Reading the interface of a nanobody against an N-acetyltransferase

The target, an N-acetyltransferase from Eubacteriales (possibly one domain of the protein): MHIENDKFYLTKISIKDYEEIIKIYNSNEQFLNIHQGTKSITIDWLDKEIKTMKKEGFLSYKIVEKTSNQIIGIIDFKISNQSYISLIIIHKNHQNKGLGKEVYNLIENYLKQRNSLSIKIDVVKNYNKNVINFWLENGFEIIEEISLNWNGKVLNALTMEKII

The starting binder, a 121-residue nanobody: QVQLVESGGGLVQAGGSLRLSCAASGFKNPDIIRYWYRQAPGKEREWVAAISKSGRNTRYADSVKGRFTISRDNAKNTVYLQMNSLKPEDTAVYYCNVILWRGRILLGEYWGQGTQVTVSA

The site is mostly strand with a little adjoining loop. It offers acidic side chains (E141, E144, E161), hydrophobic ones (L117, I143, I163) and a mixed patch around Q82, Y84 and K120. At the start, the binder's CDR1 reaches target E144, E161, L117 and S118, with framework W47 also on L117. CDR2 lies along target E141, I143, I163 and I164, while CDR3 covers the mixed patch and extends to target M53, E56 and F58.

All structures and outcomes here are computed predictions, and none comes from an experiment. Residues are numbered sequentially along each chain, without an antibody numbering scheme. Swaps are always in the binder, and each design is built on the running best and compared with it.

1. I51L is expected to be a stronger binder than the start. This CDR2 residue only grazes target I163, whether it is isoleucine or leucine, so its own contacts don't explain the gain. The changes are elsewhere: binder Y35 adds packing on target Q82 and S118 and a hydrogen bond to E161. Meanwhile binder N29 and S52 lose their hydrogen bonds to target E144 and E141, and binder R34 stops packing on E161. Moving a methyl branch may slightly reseat the neighbouring loops. I51L becomes the running best.

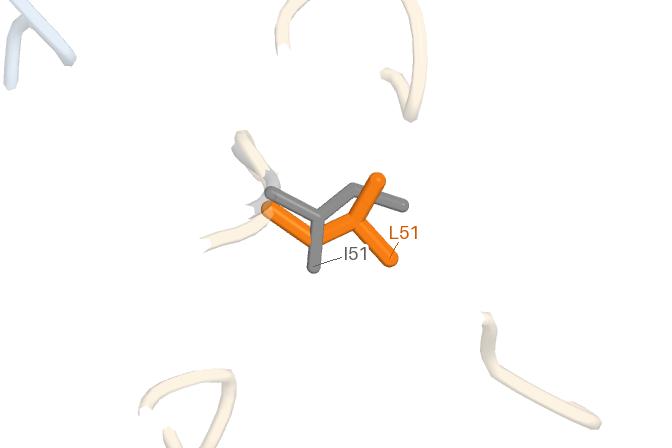
I51L, with the old side chain in gray and the new one in orange; target residues are blue in these close-ups, though none is near enough to appear here. Only one of the repeated predictions is pictured each time, with dashes for its possible hydrogen bonds; the description keeps to bonds found in a majority of the models.

2. Y35S/R102K is expected to be a much weaker binder, and no reliable pose emerges. In CDR1, Y35 lies against target Q82, L117, S118 and I163 and hydrogen bonds to S118 and E161. Serine keeps a hydroxyl but has neither the ring nor the reach. In CDR3, R102 forms a salt bridge with target E144 and rests on I146, and lysine at least preserves that charge. Losing the ring is the likelier cause, though the swaps aren't tested separately. Both are dropped.

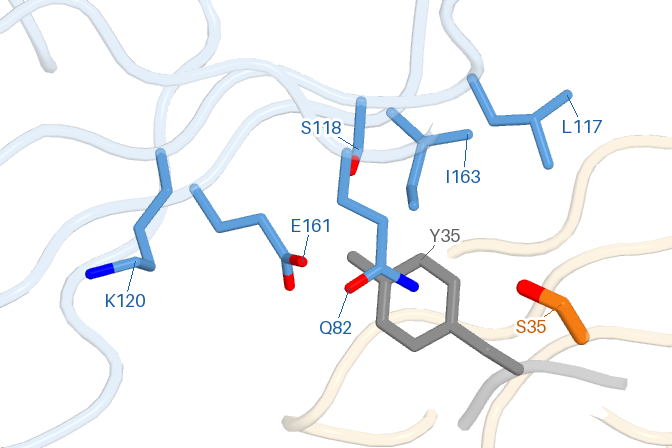
Y35S, with target Q82, L117, S118, K120, E161 and I163.

3. I32G/R56S is expected to bind more weakly. Neither position does much directly: I32 in CDR1 skims target I143 and E144, and the glycine skims I143 and E161. R56 in CDR2 has no lasting contact, while the serine just reaches target E141. Nearby, binder I33 gains a backbone hydrogen bond to target E161 and packing on E161 and I163, but R34 loses its salt bridge to E161 and Y35 comes away from Q82 and S118. Glycine may loosen CDR1, though the serine could also contribute. The running best stays.

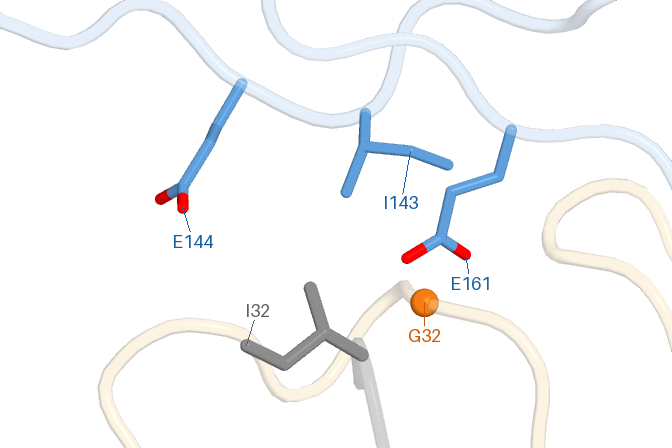
I32G, with target I143, E144 and E161.

4. With R34K/R102E, expected binding is about unchanged. That is surprising, because the salt bridges from binder R34 to target E161 and from binder R102 to target E144 both vanish, and neither replacement finds a stable partner. Binder I33 again takes up target E161 and I163, while Y35 gives up its packing on Q82 and S118 and its bond to E161. The bridges seem replaceable, perhaps because exposed ion pairs gain little over being solvated. Neither swap is kept.

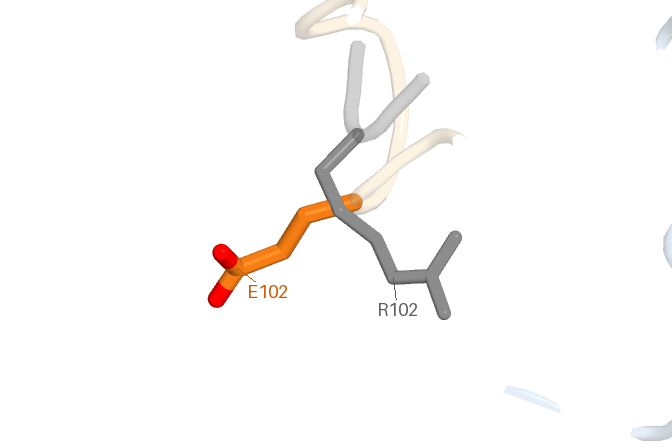
R102E, with the old binder laid onto the new pose and no target residue near enough to draw.

5. For N29S/A50L/R102K/R104L, the prediction is a far weaker binder, with no trustworthy placement on the target. N29 in CDR1 only brushes target I143 and E144, but A50 in CDR2 sits against L117, where leucine may not fit. The CDR3 swaps alter the bridge from R102 to target E144 and remove the charge that R104, now lying on target M53, pairs with E49. Any of these could contribute, and all are discarded.

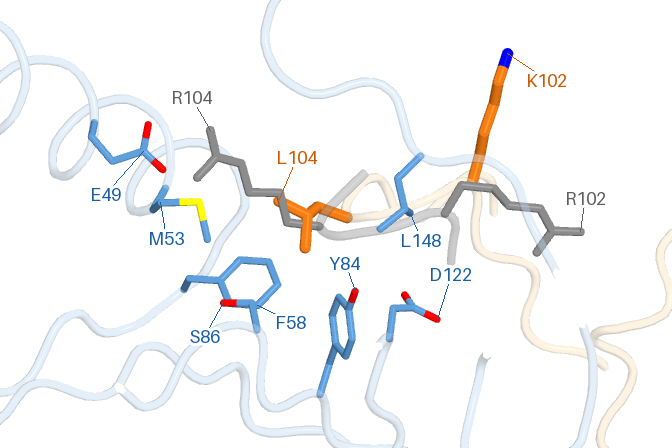
R104L and R102K, with target residues including E49, M53, F58, Y84 and L148.

6. I32R/R59H/G103H/R104Y is also expected to be a much weaker binder, and its pose is uncertain. I32R puts a charge at a lightly touching position. In CDR2, R59 hydrogen bonds to the backbone of target S116 and I164, a distance histidine may not span. In CDR3, the backbone of G103 bonds to target Y84 and D122, which probably leaves little room for a ring, and tyrosine cannot reproduce the salt bridge from R104 to target E49. The causes can't be separated, and nothing carries forward.

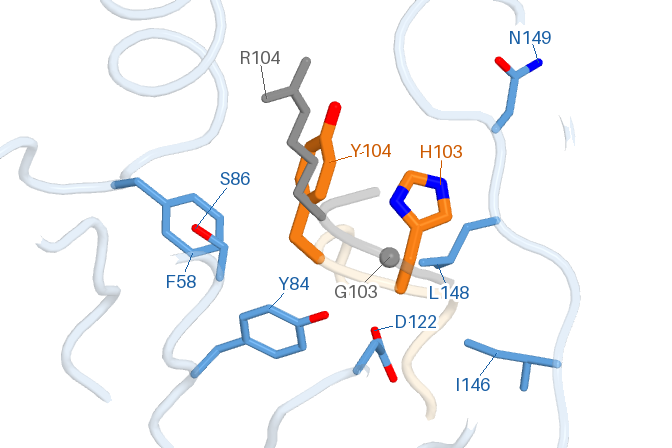
R104Y and G103H, with target residues including F58, Y84, S86, D122 and L148.

7. Y35A/I99F/G103F/R104Y gives a large drop in expected binding strength and no dependable pose. Alanine strips away the ring and hydroxyl of Y35. I99 in CDR3 rests on target Q82 and makes a backbone hydrogen bond to K120, so both it and G103 lie close to the target. Aromatic rings there and at 104 may crowd the loop, but no single swap can be blamed. The running best is still I51L.

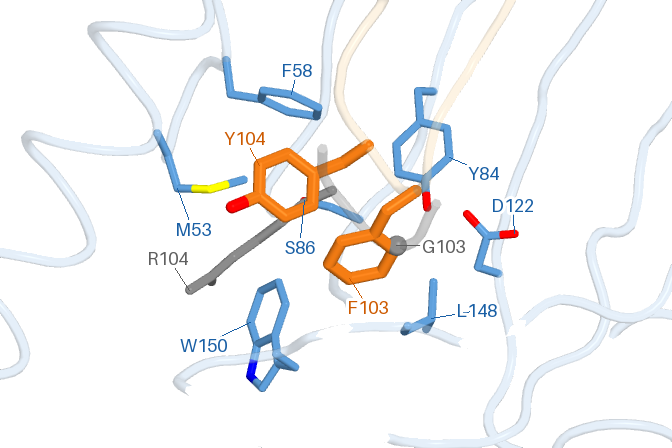
R104Y and G103F, with target residues including M53, F58, Y84, D122 and W150.

8. R104P on its own is expected to be a weaker binder. Proline keeps the packing on target M53 and adds F58, but cannot form the salt bridge to E49. Binder W101 also loses its contact with target K78. The extra nonpolar contact apparently fails to cover those losses in this pose, and the swap is not taken here.

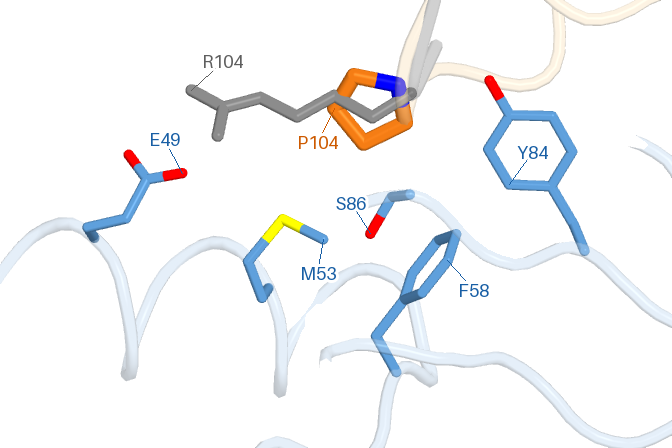
R104P, with target E49, M53, F58, Y84 and S86.

9. A much weaker binder is expected from R59P. The arginine's hydrogen bonds to the backbone of target S116 and I164 give way to proline packing on I163. Binder N57 gains a bond to the I163 backbone and R104 touches target S86, but Y35 loses its packing on target S118 and I163, and W47 leaves N81. Proline has no hydrogen bond donor and constrains the backbone, so it plausibly disturbs this whole face of the nanobody. R59 stays.

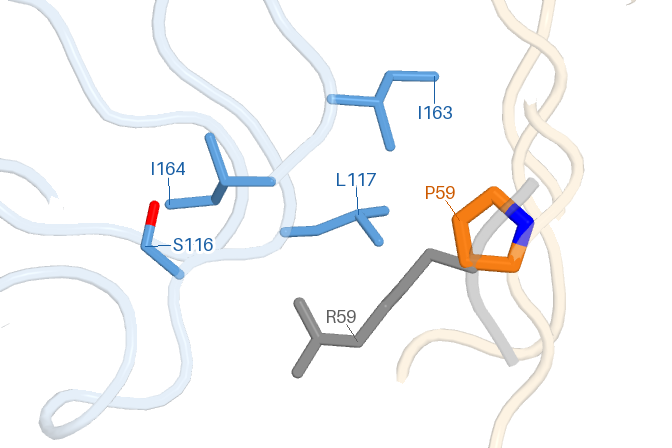
R59P, with target S116, L117, I163 and I164.

10. R34K/L51I/R102D/R104P is expected to be a stronger binder. The pose shifts, and the binder's salt bridges to target E161, E144 and E49 all go. K34 and D102 have no persistent contacts, and the restored I51 still only grazes target I163. P104 now lies on target Y84, a favorable pairing of proline with an aromatic ring. Binder I33 gains its backbone bond to target E161 and packing on E161 and I163, as Y35 gives up packing on Q82 and S118 and its bond to E161. Since R104P alone is unfavorable and L51I reverses an earlier gain, the benefit seems to depend on the combination. This becomes the running best.

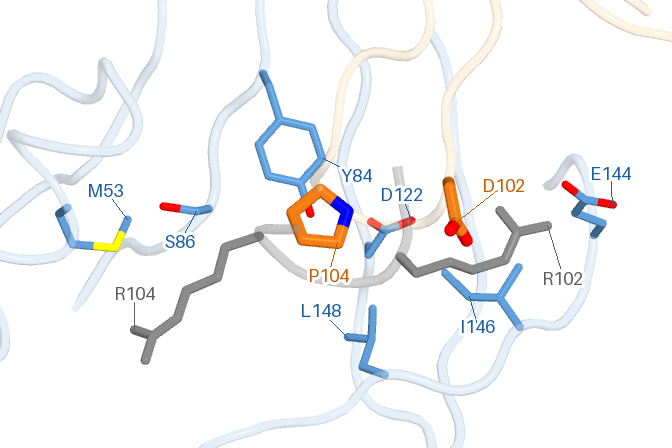
R104P and R102D, with target residues including M53, Y84, D122, E144 and I146.

11. I33Y/Y35F/K53R/P104T is expected to bind far more weakly, and the complex has no convincing pose. Every swap hits a contact. Tyrosine adds bulk where I33 fits against target E161 and I163, and phenylalanine lacks the hydroxyl that Y35 offers to S118. Arginine changes K53 in CDR2, which bonds to target E141 and I142 and lies on I143. Threonine removes the proline ring from target Y84. Which matters most is unresolved, and all are rejected.

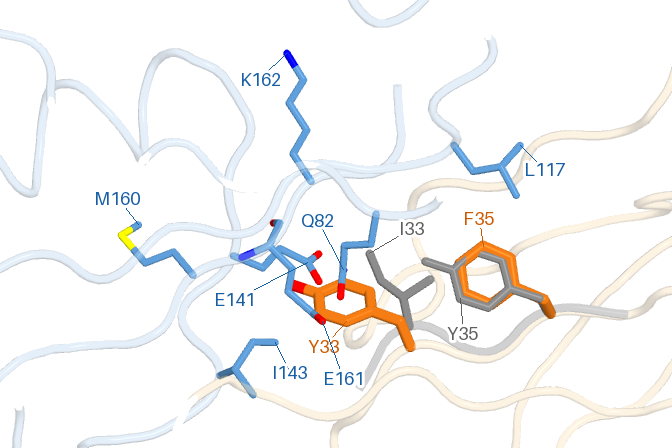
I33Y and Y35F laid onto the earlier design's pose, with target residues including Q82, L117, I143 and E161.

12. L100E lowers the expected binding strength. Neither side chain at this CDR3 position holds a contact with the target, and the only loss is the hydrogen bond from binder E109 to target N81. The contacts explain little, though leucine may help support the loop's shape. L100 is retained.

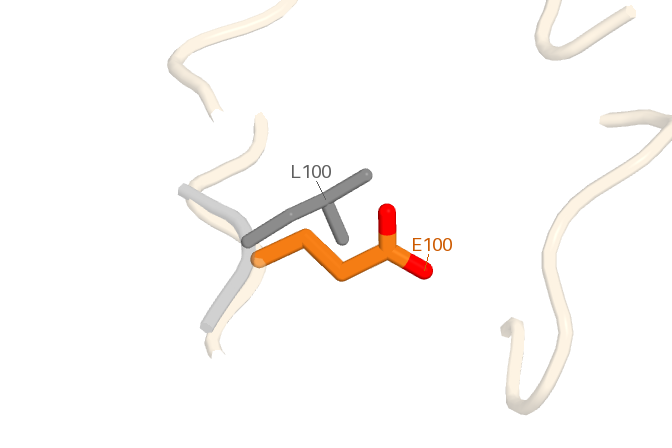
L100E, with no target residue close enough to be shown.

13. N29D/A50F is expected to be a much weaker binder, with no credible pose. N29 lightly touches target I143 and E144, so aspartate would bring a negative charge near an acid. A50 just reaches target I163, and a phenyl ring may force the surfaces apart. Either explanation is possible, and neither swap is kept.

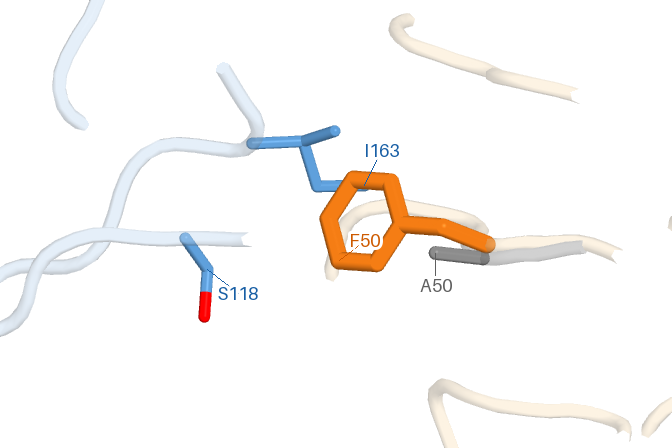
A50F laid onto the earlier design's pose, with target S118 and I163.

14. From K53A/I105R, the expectation is a stronger binder. The contacts don't show why. K53 has a backbone hydrogen bond to target E141, a bond to the I142 backbone and packing on I143, whereas alanine only brushes E141, I143 and E161. At 105 in CDR3, neither residue has a consistent partner. Trimming a flexible lysine or replacing a possibly exposed isoleucine might help, but the credit belongs to the pair. This is the new running best.

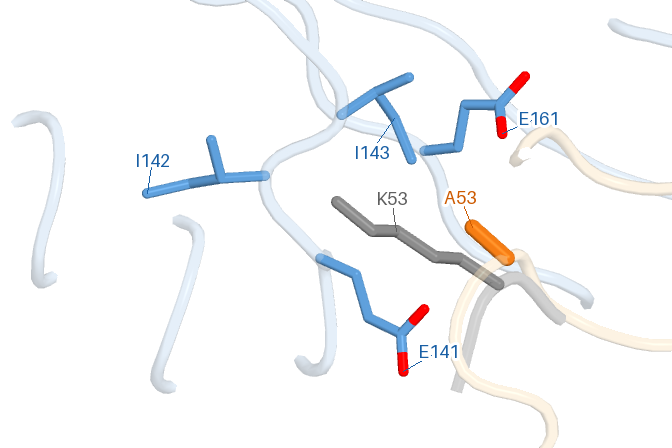
K53A, with target E141, I142, I143 and E161.

15. N29G/A50M is expected to be a far weaker binder and yields no reliable pose. Glycine removes a side chain that only skims target I143 and E144, while methionine adds length beside I163. Leucine, phenylalanine and methionine at 50 have now all accompanied a lost pose, which suggests a tight space. However, each comes with a swap at N29, so that position could be responsible instead. Both residues stay as they are.

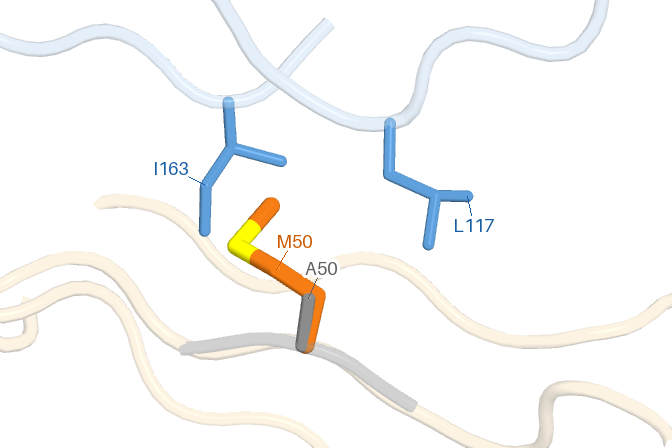
A50M laid onto the earlier design's pose, with target L117 and I163.

16. G103V alone is expected to weaken binding greatly. The glycine's backbone hydrogen bond to target K120 disappears, and valine makes no lasting contact. Binder W101 loses its packing on target Q82 and P104 leaves Y84. Binder R105 picks up target M53 and F58 and a salt bridge to E56, without making up the loss. The loop probably needs glycine's small size or backbone freedom, which also fits the designs with histidine and phenylalanine here. G103 remains.

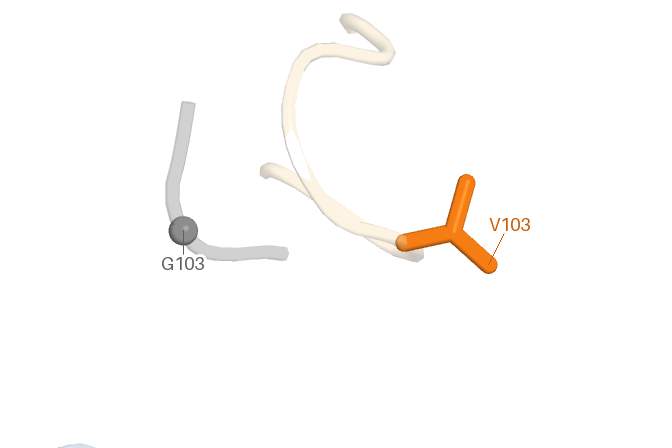
G103V, with the old binder laid onto the new pose and no target residue within drawing range.

17. I32L/I99L is expected to be a weaker binder. Position 32 grazes target I143 and E161 either way. I99 sits against target N81 and Q82, whereas leucine only just reaches Q82, and binder E109 loses its bond to N81. That points to the branching of isoleucine at 99, although I32L isn't ruled out. The pair is dropped.

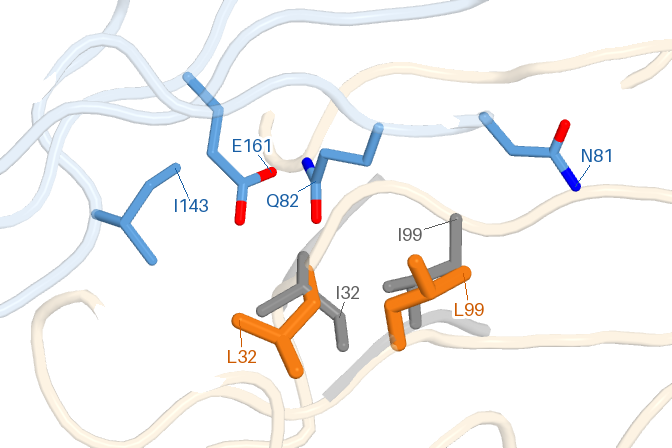
I99L and I32L, with target N81, Q82, I143 and E161.

The overall best is design 14, which differs from the start by R34K/K53A/R102D/R104P/I105R. It is expected to be a much stronger binder than the start, and its interface is predicted with confidence.

Its sequence: QVQLVESGGGLVQAGGSLRLSCAASGFKNPDIIKYWYRQAPGKEREWVAAISASGRNTRYADSVKGRFTISRDNAKNTVYLQMNSLKPEDTAVYYCNVILWDGPRLLGEYWGQGTQVTVSA

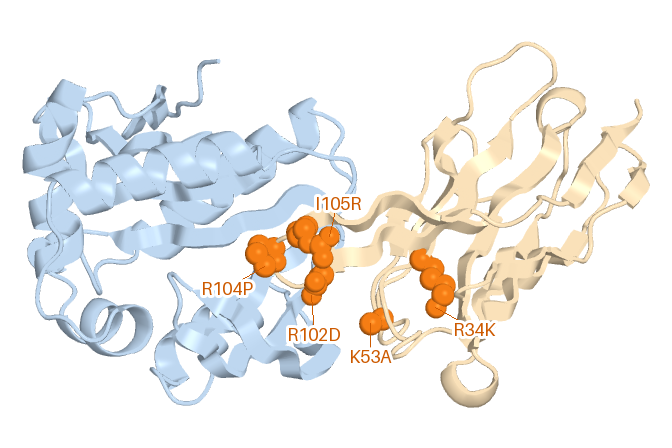
The whole final complex, with the target in pale blue, the binder in pale orange and the side chains that differ from the start as orange spheres.

So what does this target want? The predictions favor close packing backed by hydrogen bonds. In CDR1, that means a branched hydrophobe, I33, on target E161 and I163 with its backbone bonded to E161. It also means an aromatic with a hydroxyl, Y35, which bonds to target S118 and shares L117 with framework W47. In CDR2, binder S52 and the long R59 cover target I163, while the small polar S54 and the positive R56 engage target E141.

In CDR3, the favored arrangement has I99 on target N81 and Q82, the large W101 ring across Q82, Y84 and K120, and E109 bonded to N81. Glycine at 103 lets the backbone bond to target K120. Proline at 104 suits target Y84, though it appears in an improved design only alongside other swaps.

The predictions argue against a side chain at binder 103, proline at 59 and glutamate at 100. With less certainty, they disfavor replacing Y35 or I99, and enlarging A50 or changing N29. They give little reason to chase salt bridges on this acidic surface, since the best design does without those from positions 34, 102 and 104.